# A nanobody against a Roseobacteraceae phosphoesterase-like protein

A glutamate at the end of a helix, just before a glycine-rich loop, marks the site studied here. It belongs to our target, a calcineurin-like phosphoesterase domain-containing protein from Roseobacteraceae. The binder is a nanobody of 123 residues.

Target sequence: MKTWLIGCAHFGHWGIYKFTRDNGERLRPYADNPEDGDAYLMQRWQETIAPDDKVYVMGDVCISKKSLQLLEGLNGRLTLIKGNHDRFKLRDYLPYFDDILAEKEVAGCILSHRPIHPGSLPRHCFGNIHAHTHDRFVMMETAHGSVRDPRYFNTCVEVCDFRPVLLQTATNELARLNPKPPEKD

Starting binder: QVQLVESGGGLVQAGGSLRLSCAASESFSSIVAMGWFRQAPGPEREFVATITWRLNRTYYRNSVKGRFTISRDNAKNTVYLQMNNMKPEDTAVYYCAAIARSRLSSSNRYAYWGQGTQVTVSS

The structures are models, and every effect on binding comes from calculation rather than measurement. Numbering runs sequentially along each chain, without an antibody scheme. Each mutant changes one binder residue in the best design so far and is compared with that design.

## The loops around the target's E72

The binder's V32, in CDR1, rests against that glutamate, E72. Would V32P make a weaker binder? Yes, a much weaker one is predicted. Proline still touches E72, but the binder shifts, and its N108 loses the target's L71 and Y96. Proline's ring restricts the backbone, which may keep CDR1 from taking a suitable shape.

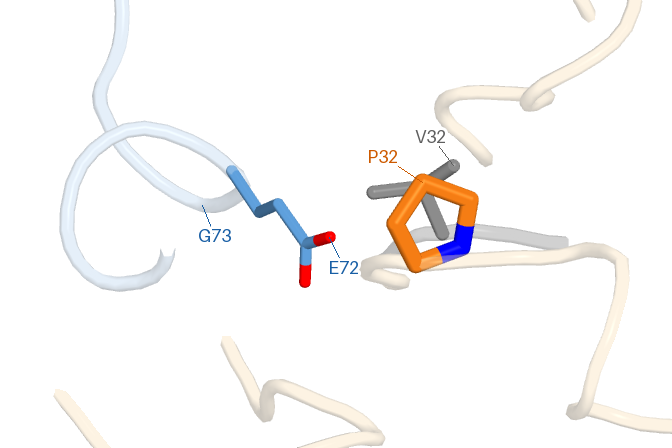
V32P beside the target's E72 and G73, with the old side chain gray, the new one orange and target residues blue. These views use one predicted model apiece and draw its polar contacts as dashes; the discussion ignores those that don't recur across predictions.

In CDR2, L55 lies against the target's Q69. Can you order L55F without worrying about losing binding? Yes, predicted binding holds steady. Phenylalanine keeps the contact, while the neighbouring R54 loses some packing and the binder's E44 gains a salt bridge to the target's K2. The larger side chain seems to offer no net benefit, and leucine stays.

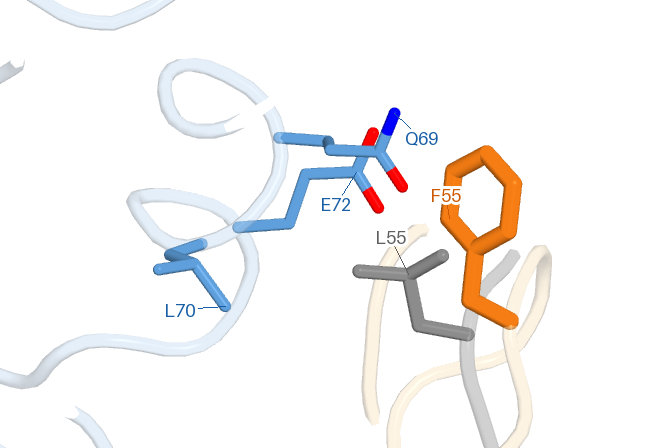
L55F with the target's Q69, L70 and E72.

N108, in CDR3, hydrogen-bonds to the backbone of the target's L71 and packs against its Y96. Which way does N108Q move binding? Downward, in the model. Glutamine makes neither contact and only grazes the target's D52, although the binder's R109 picks up the L71 bond. The extra carbon probably carries the amide out of position.

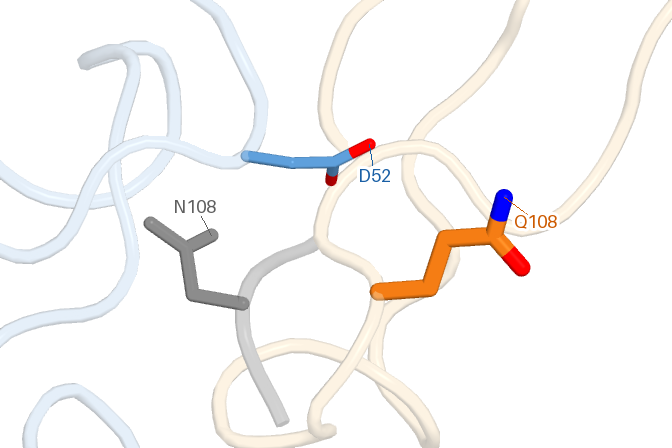
N108Q near the target's D52, with the old binder laid onto the new pose.

Back in CDR2, R57 leans on the target's L70. Does R57L help or hurt? It is predicted to help, and becomes the best design so far. Leucine only brushes L70, but the binder's R61 and N62 now reach the target's E47. Removing a long, charged side chain from beside a hydrophobic residue may let this edge settle, though the contacts leave the cause uncertain.

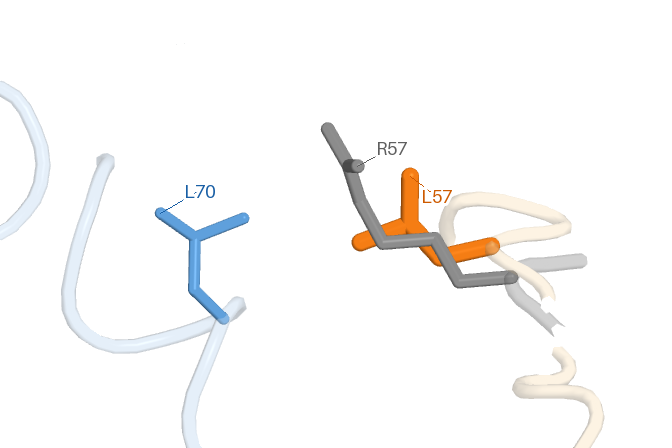
R57L beside the target's L70.

With L57 in place, V32 still sits against the target's E72. Does V32P weaken this version of the binder? Yes, the predicted loss is again large. Proline keeps touching E72, but the pose moves and the binder's F47 and R61 lose their packing on the target's E47. The repeat suggests a problem with proline itself.

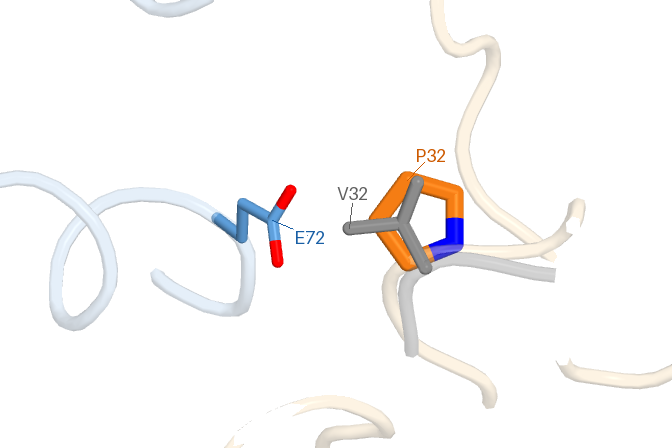
V32P in the L57 design, beside the target's E72.

Leucine is another hydrophobic option for the valine that touches the target's E72. Is V32L safe to order? No, predicted binding drops sharply. Leucine only skims the target's E72 and P95, and the displaced binder loses the contacts that its F47 and T50 made with the target's Q46. The position appears sensitive to side-chain length as well as backbone shape.

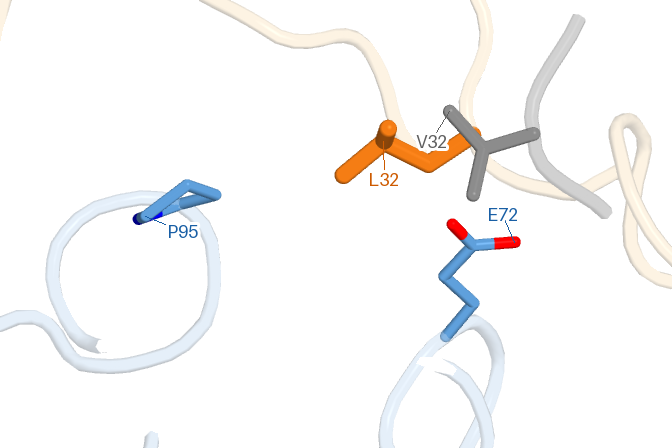
V32L with the target's E72 and P95.

## The face over the target's Q46 and G73

The binder's T50, in CDR2, hydrogen-bonds to the target's Q46. In which direction does T50I take binding? Downward, by the calculation. Isoleucine sits loosely near the target's Q46, G73 and N75, and the pose shifts. With no hydroxyl it cannot make threonine's hydrogen bond, which probably matters in this arrangement.

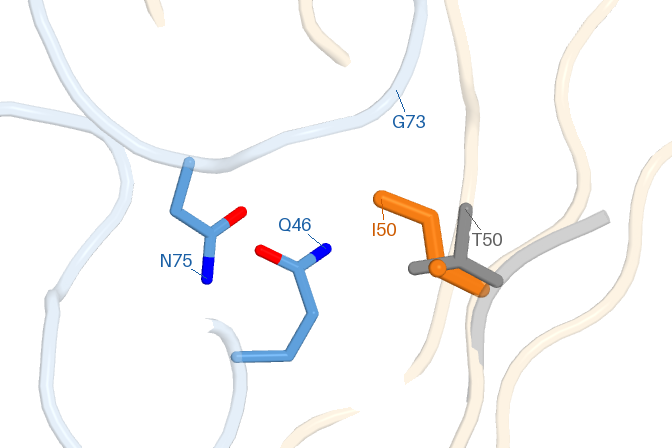
T50I with the target's Q46, G73 and N75.

Y110, in CDR3, packs against the target's P51 and G73 and hydrogen-bonds to the G73 backbone. Does Y110L help or hurt? It helps, according to the model, and joins L57 in the best design so far. Leucine itself makes no lasting contact with the target. Instead the binder resettles, bringing its T52 onto the target's G73 and its Y59 onto Q43 and Q46, while giving up some contacts with E47 and Q69. The bulky tyrosine may have been preventing a better overall fit despite its own contacts.

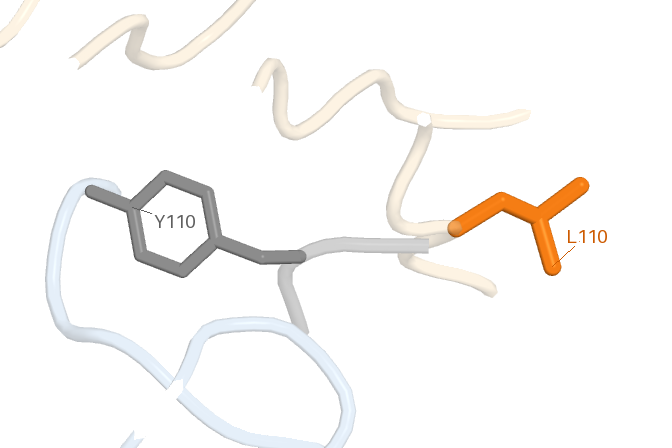
Y110L, with the old binder laid onto the new pose and no target residue close enough to be drawn.

In this new pose, A33 of CDR1 packs against the target's G73. Would A33S make the binder weaker? Not weaker, just equivalent in the prediction. Serine touches G73 only lightly, and the binder's R101 loses a salt bridge to the target's E72. The added hydroxyl finds no partner on the target, and alanine stays.

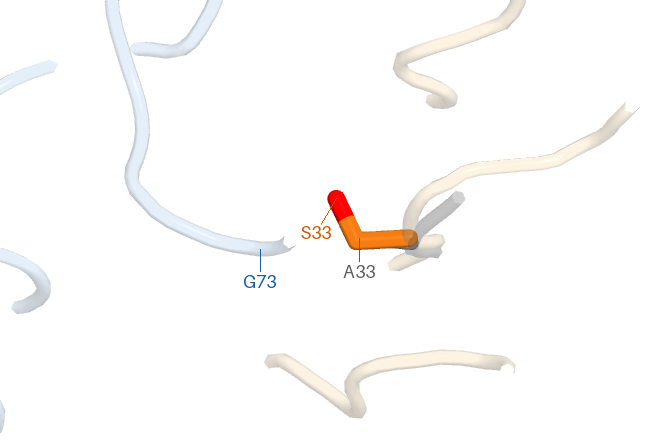
A33S beside the target's G73.

The binder's T50 now only grazes the target's Q46 and N75. Can you order T50L without losing binding? Yes, binding is expected to hold steady. Leucine also makes only light contacts, with the target's Q46, G73 and N75. With no steady hydrogen bond to give up in this design, replacing threonine probably costs little.

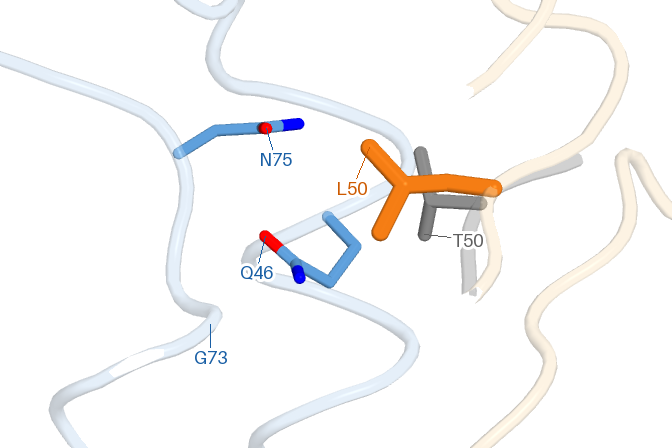
T50L with the target's Q46, G73 and N75.

The same threonine, loosely placed by the target's Q46 and N75, can again become isoleucine. Which way does T50I move binding here? In neither direction, the model says. Isoleucine packs against Q46, and nothing else changes appreciably. The mutation looked harmful when it removed a hydrogen bond, so its cost seems to depend on the pose. Threonine is retained.

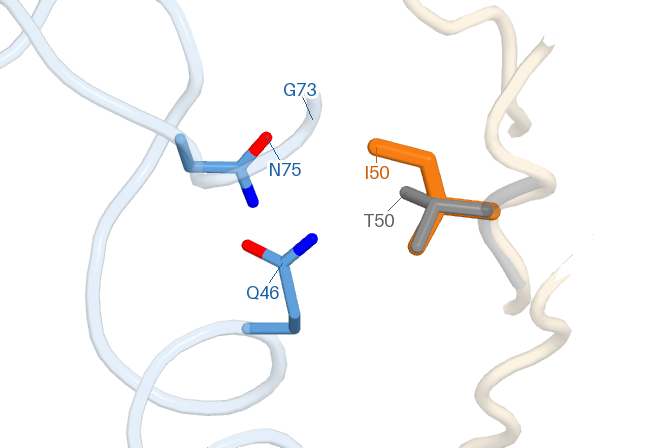
T50I in the L110 design, with the target's Q46, G73 and N75.

Y59, in CDR2, lies along a target helix, against M42, Q43 and Q46. Does Y59F help or hurt? The prediction is that it helps, so F59 joins L57 and L110 in the best design so far. Phenylalanine keeps the same contacts, and the binder's R101 gains packing on the target's P95. Tyrosine's hydroxyl had no hydrogen bond to the target, so removing it may spare the cost of taking a polar group out of water.

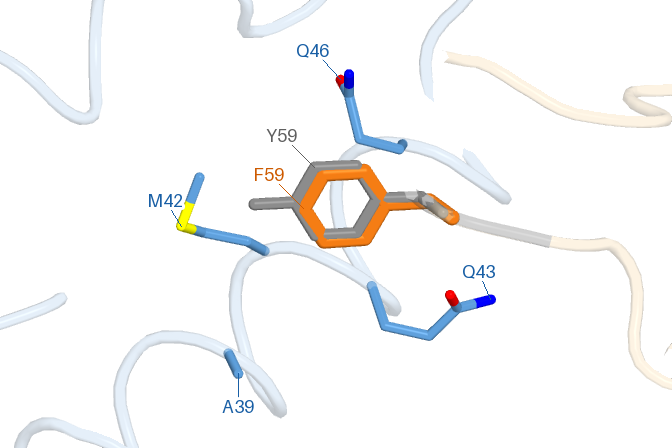
Y59F with the target's A39, M42, Q43 and Q46.

## CDR1, CDR3 and the target's loops

The binder's V32 remains against the target's E72. Does removing its side chain with V32G weaken binding? No, the predicted result is about the same, and valine stays. Glycine only brushes the target's E72 and G73, with small contact exchanges elsewhere. Although the surrounding design has changed since proline and leucine were tried, this suggests that their losses came from a poor fit more than from missing valine's contact.

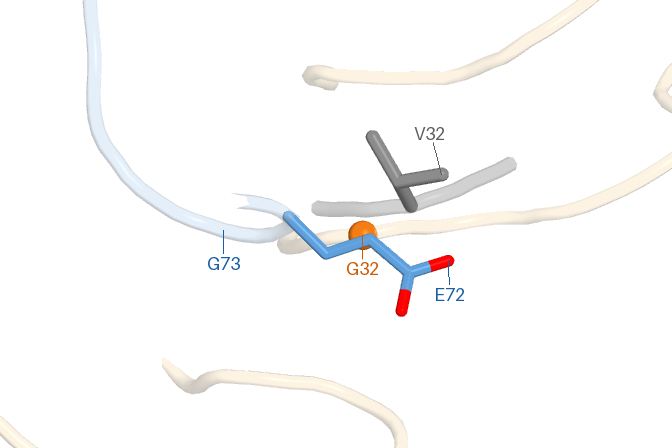
V32G with the target's E72 and G73.

I99, in CDR3, now packs against the target's P51. Can you order I99L without worry? Yes, modelled binding holds steady. Leucine keeps the P51 contact, so a hydrophobic side chain of the same size seems to serve equally well. Isoleucine stays.

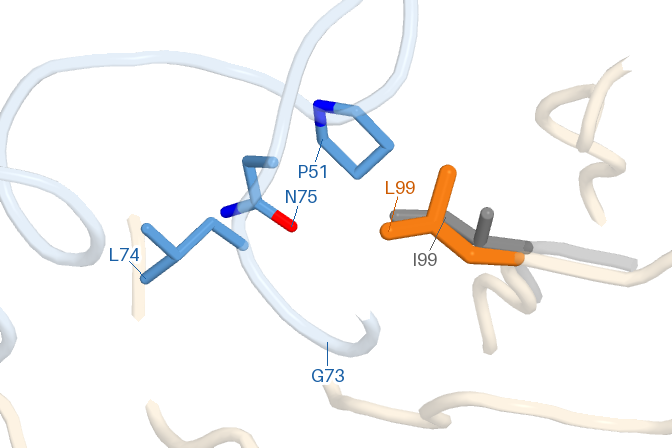
I99L with the target's P51, G73, L74 and N75.

Further along CDR3, S107 makes only faint contact with the target's D98. What direction does binding take with S107G? No change is predicted. Glycine sits just as loosely, near the target's P95, which suggests that the serine side chain contributes little. The mutation is not kept.

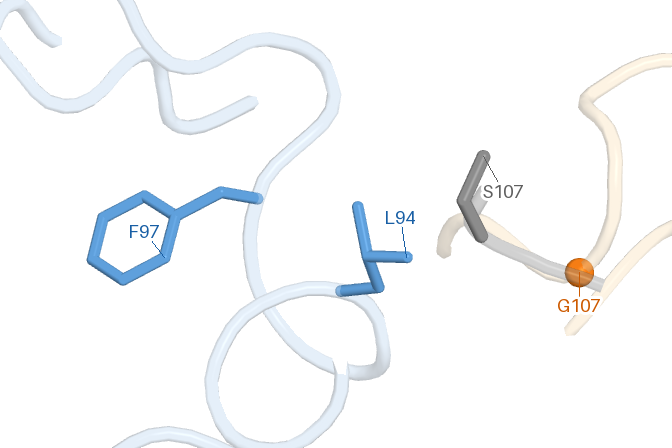
S107G with the target's L94 and F97.

An aromatic ring could also replace I99, which rests on the target's P51. Does I99F help or hurt? It hurts, in the model. Phenylalanine leaves P51 and lies against the target's L74, N75 and G76. Since leucine kept both the proline contact and the predicted binding, the ring is probably too large to sit in the same place.

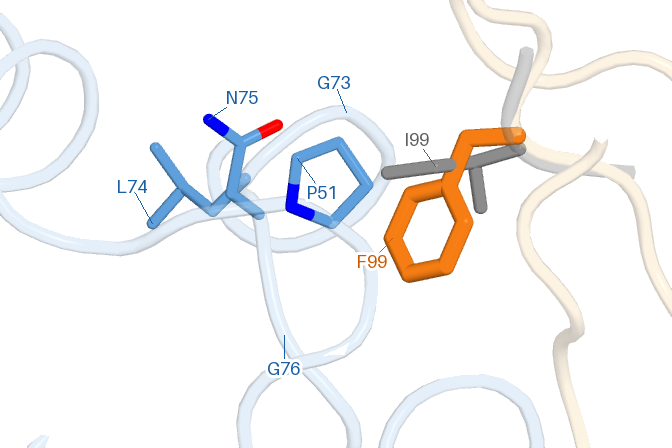
I99F with the target's P51, G73, L74, N75 and G76.

The binder's S107, at the fringe of the target's D98, could take a larger side chain too. Would S107L make a weaker binder? No, just an equivalent one by prediction. Leucine packs against the target's L94, yet the new hydrophobic contact brings no clear gain. The position seems tolerant, and serine stays.

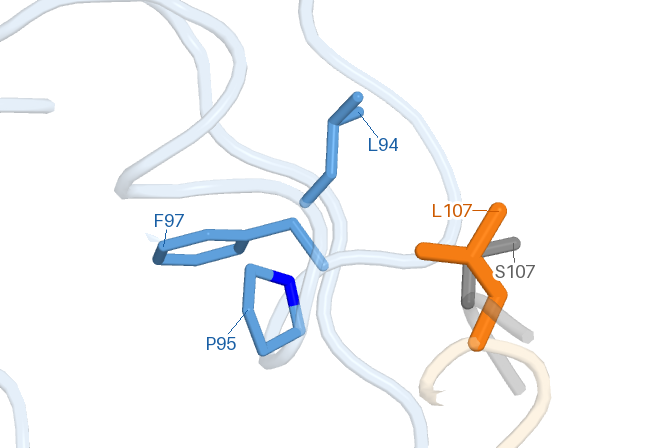
S107L with the target's L94, P95 and F97.

## What this target wants from a binder

The best design overall carries R57L, Y110L and Y59F. It is predicted to bind far better than the starting nanobody, and its interface is modelled with confidence.

Final binder: QVQLVESGGGLVQAGGSLRLSCAASESFSSIVAMGWFRQAPGPEREFVATITWRLNLTFYRNSVKGRFTISRDNAKNTVYLQMNNMKPEDTAVYYCAAIARSRLSSSNRLAYWGQGTQVTVSS

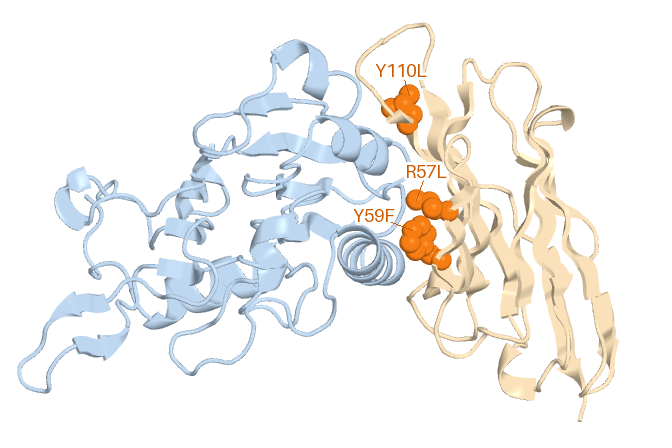
The final complex, with the target pale blue, the binder pale orange and the side chains that differ from the start as orange spheres.

The predictions favor hydrophobic cover for the target's helix at M42, Q43, Q46 and E47, supplied by the binder's F59 and F47. The binder's T50 hydrogen-bonds to Q46 in the final model, though aliphatic replacements were tolerated after Y110L. The target's P51 is covered by the binder's F37, I99, A111 and W113, with isoleucine or leucine preferred to phenylalanine at 99.

Arginines supply much of the polar contact. The binder's R54 and R101 form salt bridges with the target's E72, and its R109 bonds to the backbone of E72, L74 and G76. These arginines were never mutated, so their importance is inferred from the model alone.

The predictions also favor leucine over arginine at binder position 57, leucine over tyrosine at 110, and phenylalanine over tyrosine at 59. They argue against proline or leucine at 32, where valine or glycine fits, and against lengthening N108 to glutamine, at least in the starting pose. Positions 33, 55 and 107 accepted the mutations tried without gain. Each predicted improvement came from removing a charge, a hydroxyl or bulk, so on this surface a side chain's fit appears to matter more than how much of the target it touches.